Mutating a minibinder against a Campylobacterales phosphatase

This site on a Campylobacterales phosphatase poses a problem of mixed chemistry. Its loops expose backbone groups that can take hydrogen bonds, while charged side chains lie among a few hydrophobic ones. A binder has to cover the greasy parts and still offer partners to the polar groups it strips of water.

Target sequence: MKLPNYIKINEQIATSGQPTNKQFKKIAKDGFEVVINLAMHNKGALKEEDKIVSKNGMVYIHLPITWKDPERDRLKLFLKLLETFEKENKKILVHCIMNYRASVFMHLYKKFVWKEKNPKFIAPKEYKPNKIWRRFLKLDLRD

Starting binder sequence: SQEKDNFAEDLAKEMGLDKEAQKKLALLRKMPDKDKIKFLKQSLKVLRKQRRKAKGVDREDIQNFIRAVERRLKEAKAQ

Predicted starting complex, target first:
Amino acid sequence: MKLPNYIKINEQIATSGQPTNKQFKKIAKDGFEVVINLAMHNKGALKEEDKIVSKNGMVYIHLPITWKDPERDRLKLFLKLLETFEKENKKILVHCIMNYRASVFMHLYKKFVWKEKNPKFIAPKEYKPNKIWRRFLKLDLRD
Amino acid sequence: SQEKDNFAEDLAKEMGLDKEAQKKLALLRKMPDKDKIKFLKQSLKVLRKQRRKAKGVDREDIQNFIRAVERRLKEAKAQ
Repeated sequence: MKLPNYIKINEQIATSGQPTNKQFKKIAKDGFEVVINLAMHNKGALKEEDKIVSKNGMVYIHLPITWKDPERDRLKLFLKLLETFEKENKKILVHCIMNYRASVFMHLYKKFVWKEKNPKFIAPKEYKPNKIWRRFLKLDLRD
Repeated sequence: SQEKDNFAEDLAKEMGLDKEAQKKLALLRKMPDKDKIKFLKQSLKVLRKQRRKAKGVDREDIQNFIRAVERRLKEAKAQ
């Protein structure tokens, strides 16, 4: 699929950067049922994305993650939300602007929910997490 | 072939680059879509100038943006 920085995780979950209005129609035609948007709502975001996603018959979840201060509690909520939809056999797109935040959150989902011991970090090729996000990638949710 | 690719401008706003850089990138976005390569080249110049001023985490982020623009420029030239 020609979404920005698109990564197919498996048959049920994919990550991407910001889709356009027209691309949400194709996302729905490709069988996606849930859209989780991790980007902040700013001028760079797609205006009225909630209405666009809903008009295309998909569930829309906006869970904003700040660029400079990723939050432990938002990660925990993301893990619960994504696991719920995955277990209900839904097809899910997780996106932000560049697929940097989405890729980090998906990596931590593999670690904490799929329980992979050493998951490979899969993200857009140019992305090298900064110091804040490198620390976030090493987060331990056991306390 | 569809909507304008604003990722450099969008990232500049999200990452908190200075207002002058944001203004320059916003003006570049008004360029016609047929000038995508020109837009990406000029965006790259703005980002490289910002990188020279930046330190620490901000510099790491700008470097990611530069690599993202460079990749998109390479893709646009290959079309």

The structures and binding outcomes here are all computed predictions, with no affinity measurements behind them.

The binder is helical, with 79 residues. Its helix 1 lies against target G44, W67, M98 and R101, and its helix 4 follows the target from E126 to R134. In each round, a script mutates the working design, meaning the best binder so far, and the variant is compared with it. Mutations always refer to the binder.

Round 1. E60->V + R71->K changes helix 4. E60 packs on target N130, hydrogen-bonds to the K131 backbone and forms a salt bridge with R134, while R71 bonds to target N5 and pairs with E126. The variant is far less likely to bind, by the model, and has no reliable pose. Lysine keeps arginine's charge, but valine can make neither of glutamate's polar interactions, so E60->V is the likelier cause.

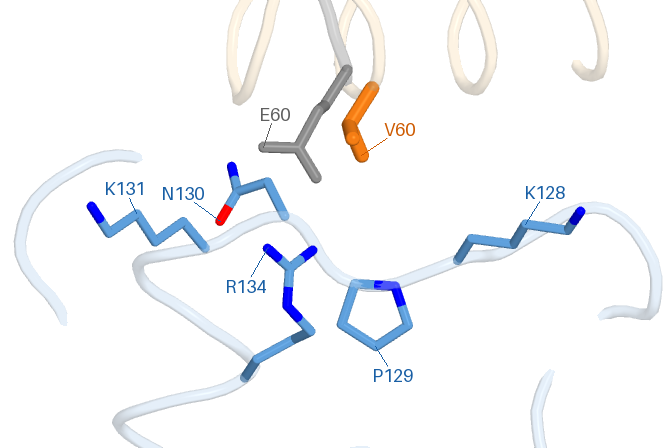
E60->V overlaid on the earlier pose near target N130, K131 and R134, with the old side chain gray, the new one orange and target residues blue. Dashes in these pictures mark polar contacts in a single prediction; only those that persist from model to model count as bonds in the text.

Round 2. In L11->Y + D58->H + R67->E, L11 rests on target M98 and D58 pairs with target K68. R67 lies against target E126 and K128, bonding to the E126 backbone. The combination is predicted to be strongly deleterious, and the model cannot place the binder with confidence. Added bulk at 11, a lost negative charge at 58 and an acid beside target E126 could each contribute.

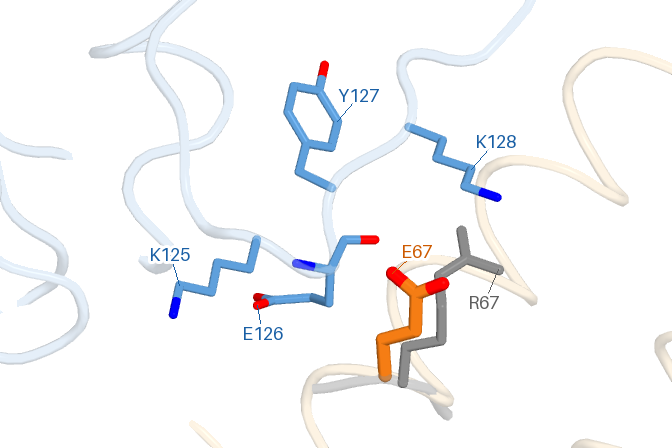
R67->E overlaid on the earlier pose beside target E126 and K128.

Round 3. K13->R + R67->K swaps basic residues. K13 only grazes target K43, whereas R67 holds the target E126 backbone. Binding becomes less likely, by the model. R13 bonds to the target G44 backbone and reaches I97, but K67 finds no lasting partner. The pose shifts, and binder E3, D10 and N64 lose packing. Charge alone apparently does not replace arginine's broad hydrogen-bonding head at 67, though either mutation could have moved the binder.

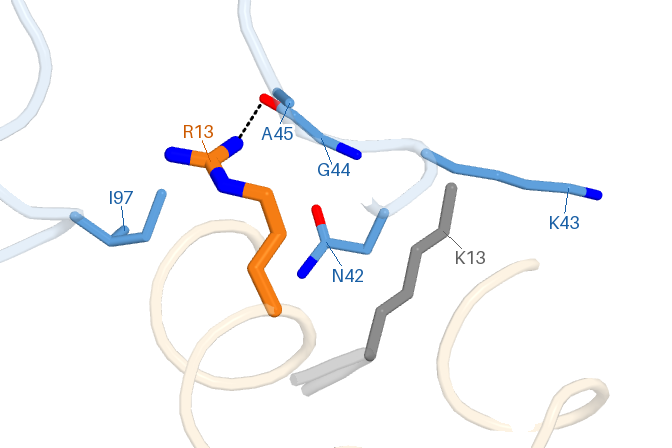
K13->R beside target K43, G44 and I97.

Round 4. D10->S + R71->K alters an aspartate that packs on target G44 and the arginine engaging target N5 and E126. The pair is predicted to be beneficial and becomes the working design. S10 hydrogen-bonds to target N42 and the backbones of G44 and A45, and packs on G44 and I97. K71 keeps arginine's partners. Binder E3 gains a bond to the target N21 backbone, and binder E9 and K13 settle against target G44 and N42, respectively. A small, neutral hydroxyl probably fits this loop better than a carboxylate, although the mutations are not tested separately.

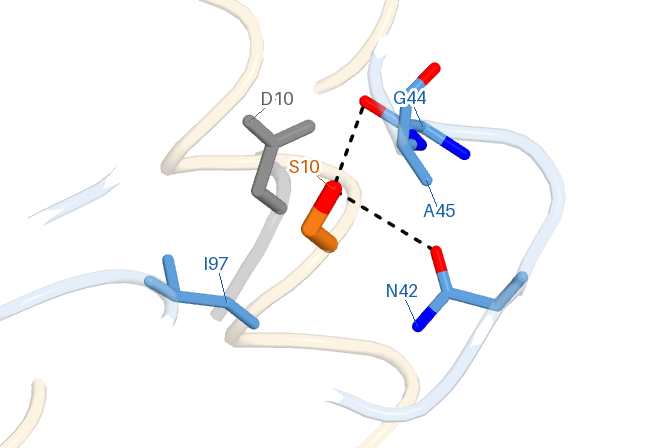
D10->S beside target N42, G44, A45 and I97.

Round 5. E3->Q + E9->Y replaces two glutamates. E3 packs on target T20 and bonds to the N21 backbone, and E9 touches target G44. By the model, this variant is less likely to bind. Q3 merely brushes target N21 and L46, while Y9 lies on target K43 and G44. Glutamine's amide is a weaker acceptor than a carboxylate, which may explain the lost bond.

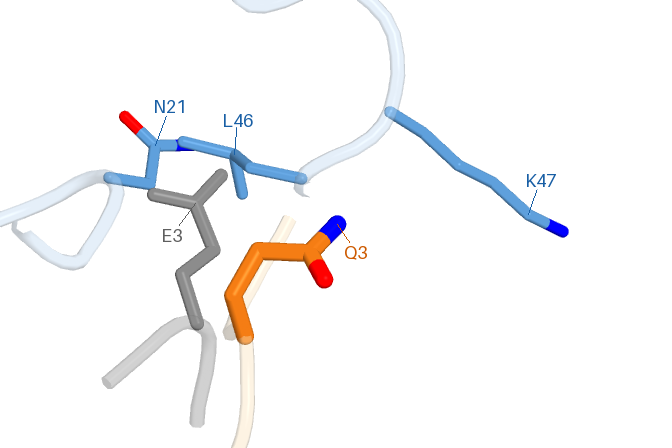
E3->Q near target N21 and L46, with the old binder overlaid on the new pose.

Round 6. E3->D + E60->S shortens the residue at target T20 and N21 and the one at target N130, K131 and R134. The prediction is deleterious. D3 still packs on T20 and S60 on N130, but their hydrogen bonds and the salt bridge disappear. Aspartate has the charge but perhaps too little reach, and serine has neither.

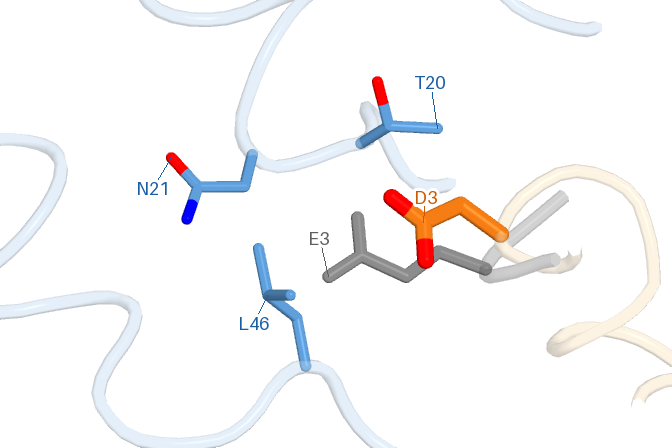
E3->D near target T20, N21 and L46.

Round 7. L11->I + E60->N changes the leucine on target M98 and the glutamate paired with target R134. The model rates binding as much less likely and offers no dependable pose. Asparagine is short and uncharged, so it cannot keep the salt bridge. Isoleucine branches close to the backbone and may also pack differently in helix 1.

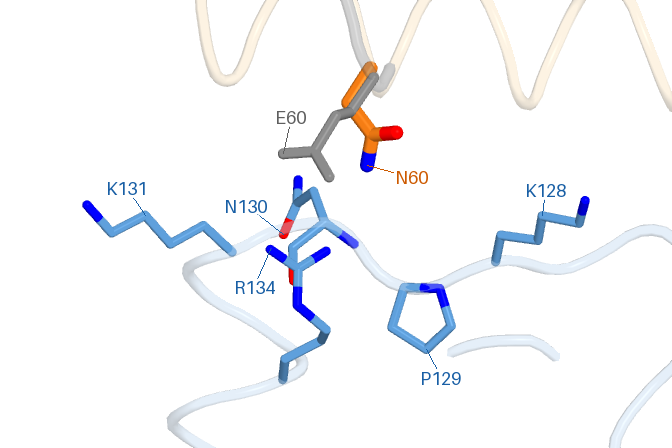
E60->N near target N130, K131 and R134.

Round 8. In F7->W + Q42->E, F7 sits on target M98, while binder Q42, in helix 3, has no persistent target partner. These mutations are predicted to be beneficial, and both are carried forward. W7 still packs on M98, and E42 stays clear of the target. The larger ring may cover the methionine more fully, but the contacts do not show which mutation helps.

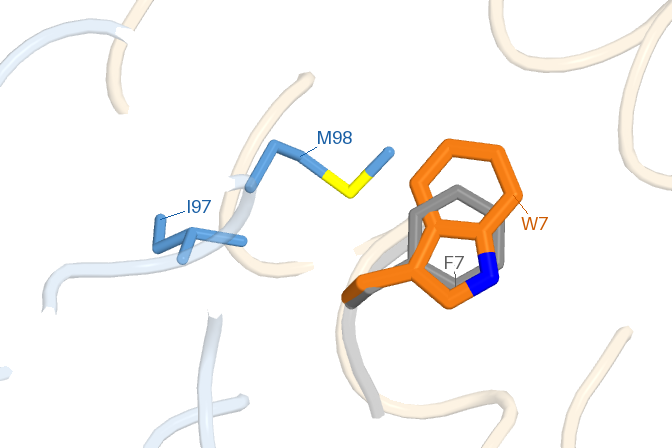
F7->W beside target I97 and M98.

Round 9. E3->S + W7->I + K71->M changes the residues facing target T20 and N21, target M98, and target N5 and E126, respectively. The result is far less likely to bind, by the model. S3 loses touch with the target, and I7 leaves M98 for target Q18, G44 and I97. M71 packs on target K125 and E126 without polar bonds, and binder S10 loses its bonds to the target G44 and A45 backbones. The new packing seems a poor trade for those polar interactions.

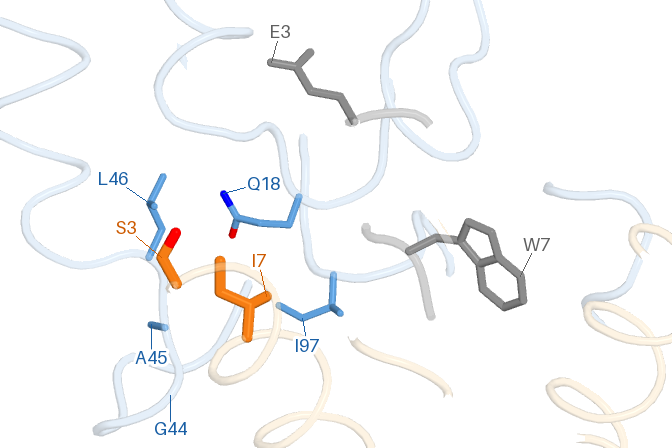
W7->I + E3->S near target Q18, G44, L46 and I97, with the old binder overlaid on the new pose.

Round 10. E60->Q + R67->H replaces the partner of target K131 and R134 and the partner of target E126 and K128. The predicted effect is strongly deleterious. Q60 keeps only its packing on target N130, and H67 only its packing on target E126. Glutamine matches glutamate in length, so its lost bonds suggest that charge matters at 60. Histidine may be too short for the backbone bond at 67.

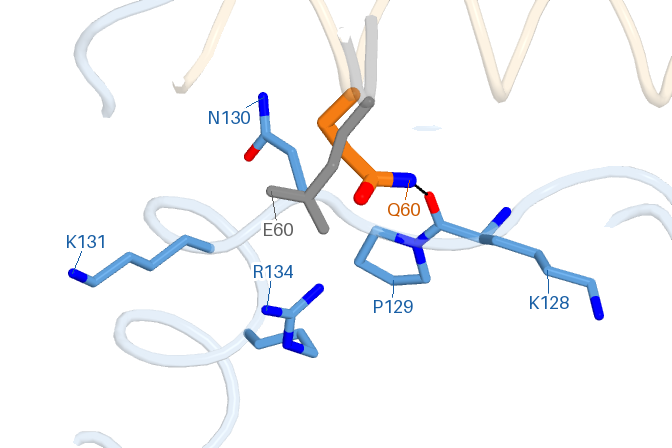
E60->Q near target N130, K131 and R134.

Round 11. S10->D + K71->R restores two starting residues, replacing the serine bonded to target N42, G44 and A45 and the lysine at target N5 and E126. The reversal makes binding less likely, by the model. D10 packs on the loop without hydrogen bonds, and R71 keeps the salt bridge but misses N5. This agrees with round 4 and suggests that the loop favors serine's hydroxyl, which can donate a bond as well as accept one.

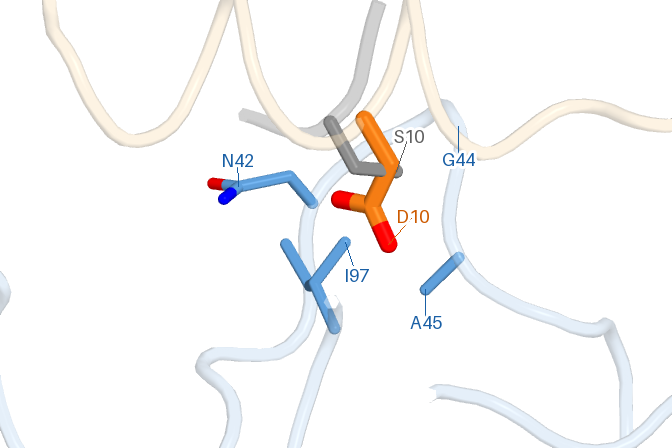
S10->D beside target N42, G44, A45 and I97.

Round 12. E14->A + E60->W + D61->N replaces three acids. E14 bonds to the target M40 backbone, packs on M40 and I97, and pairs with R101. E60 pairs with target R134, and D61 bonds to target W67 and N130. The set is predicted to be highly deleterious, leaving no trustworthy pose. Removing the partners of both target arginines is a plausible cause, and tryptophan's bulk may add to it.

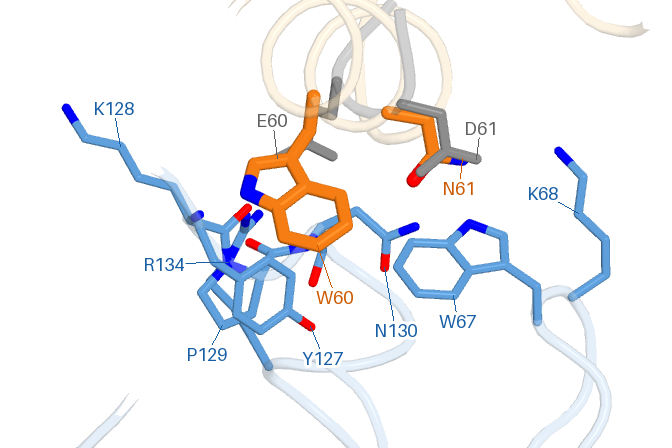
E60->W + D61->N overlaid on the earlier pose near target W67, N130 and R134.

Round 13. M15->F + D61->Y puts rings at two positions touching target W67. M15 also makes a backbone bond to target K68, and D61 bonds to target W67 and N130. Binding is much less likely, by the model. F15 packs on W67 and K68, while Y61 spreads as far as target I132 and W133, bonding to W133 and the W67 backbone. However, the bonds from 15 to K68 and from 61 to N130 vanish, as does binder E60's bond to target K131, and binder S10 loosens. The rings may gain contact at the cost of the surrounding fit.

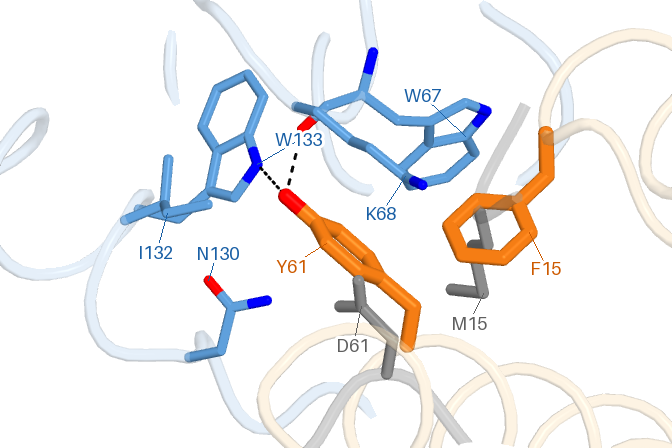
D61->Y + M15->F among target W67, K68, N130, I132 and W133.

Round 14. In N6->S + D35->E + S43->A, N6 just skims target G44, and binder D35 and S43, both in helix 3, make no regular target contact. The trio is predicted to be beneficial and joins the working design. S6 still only skims G44, and the other two remain off the interface. The contacts do not explain the gain. Glutamate and alanine favor helices more than the residues they replace, so a steadier binder fold is one possibility.

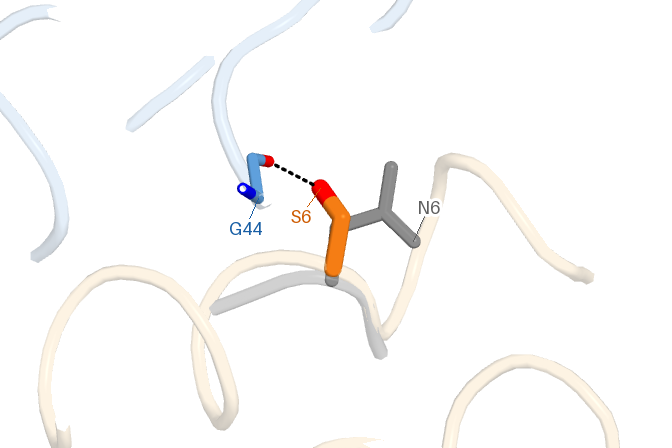
N6->S near target G44.

Round 15. E14->D + D61->Q shortens the acid at target M40, I97 and R101 and replaces the one at target W67 and N130. The model finds this variant far less likely to bind and settles on no convincing pose. Aspartate may be unable to reach both R101 and the M40 backbone, while the longer, neutral glutamine could disrupt the bonds at 61.

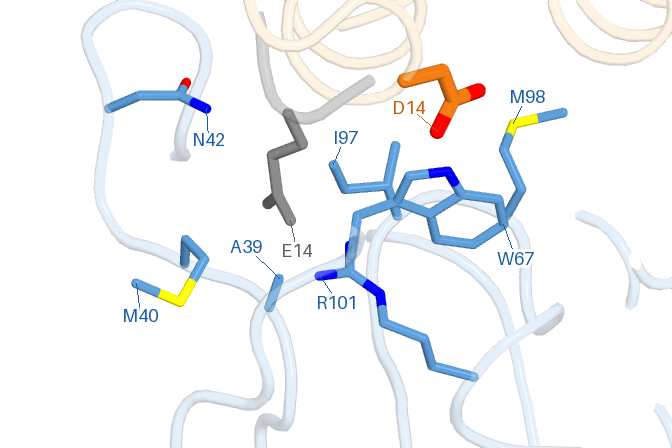
E14->D overlaid on the earlier pose near target M40, I97 and R101.

Round 16. E9->K + V57->L changes a glutamate lying on target K43 and G44 and a valine on target N130 and I132. The mutations are predicted to be strongly deleterious. K9 has no stable contact, whereas L57 keeps valine's partners and adds target K131. Repulsion from target K43 could drive K9 away, but a cost from the larger leucine cannot be excluded.

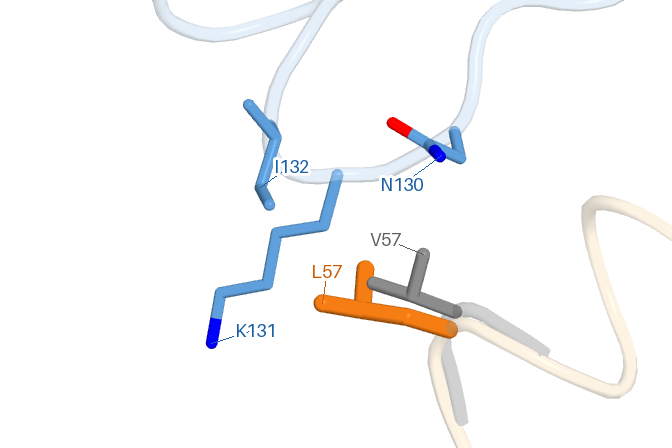
V57->L beside target N130, K131 and I132.

Round 17. K13->Q + E14->G + V57->A alters residues at target N42, at target M40, I97 and R101, and at target N130 and I132, respectively. By the model, binding becomes far less likely. Q13 moves to target K43 and A57 still packs, but G14 loses its contacts. The pose shifts, costing binder E3 its hydrogen bond and binder E9 its packing. Glycine removes the salt bridge and tends to weaken helices, making it the leading suspect.

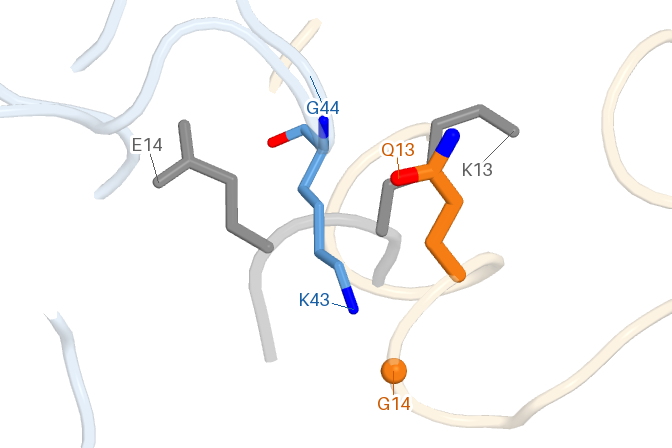
E14->G + K13->Q near target K43 and G44, with the old binder overlaid on the new pose.

Round 18. E14->D + R67->E changes the partner of target R101 and M40 and the arginine at target E126 and K128. This pair is predicted to be severely deleterious, with no credible pose. As in rounds 15 and 2, D14 may fall short and E67 may be repelled by target E126, though neither is tested alone.

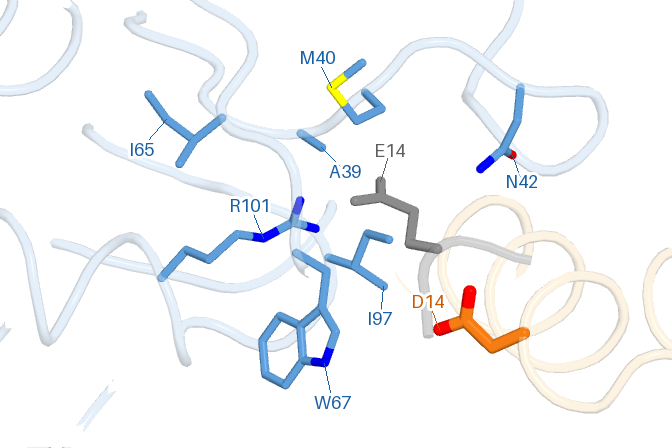
E14->D overlaid on the earlier pose near target M40, W67, I97 and R101.

The best design overall comes from round 14 and carries N6->S + F7->W + D10->S + D35->E + Q42->E + S43->A + R71->K. By the model, it is far more likely to bind than the start, and its interface is predicted with confidence.

Final binder sequence: SQEKDSWAESLAKEMGLDKEAQKKLALLRKMPDKEKIKFLKEALKVLRKQRRKAKGVDREDIQNFIRAVEKRLKEAKAQ

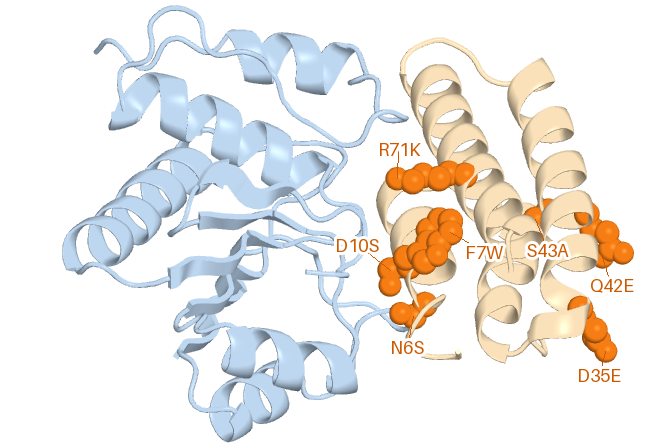
The final complex, with the target pale blue, the binder pale orange and side chains that differ from the start as orange spheres.

Because every round combines mutations, what this target wants at any one position is an inference. On helix 1, the predictions favor a small hydroxyl at 10 for the target loop from N42 to A45, and a full-length glutamate at 14 for target R101 and the M40 backbone. They also favor W7 and L11 over target M98, and M15 on target W67. Glutamates at 3 and 9 suit target N21 and K43, respectively.

On helix 4, the predictions favor glutamate at 60 for target R134 and the K131 backbone, and aspartate at 61 for target W67 and N130. Arginine at 67 holds the target E126 backbone, and lysine at 71 engages that residue's charge. Binder V57, D58 and N64 complete the face against target I132, K68 and Y127, respectively.

The predictions disfavor shortening or neutralizing the glutamates at 3, 14 and 60, reversing the charge at 9 or 67, and placing aromatic rings at both 15 and 61. Across this site, they favor side chains with the length and charge to meet a specific polar partner over bulk that simply adds contact.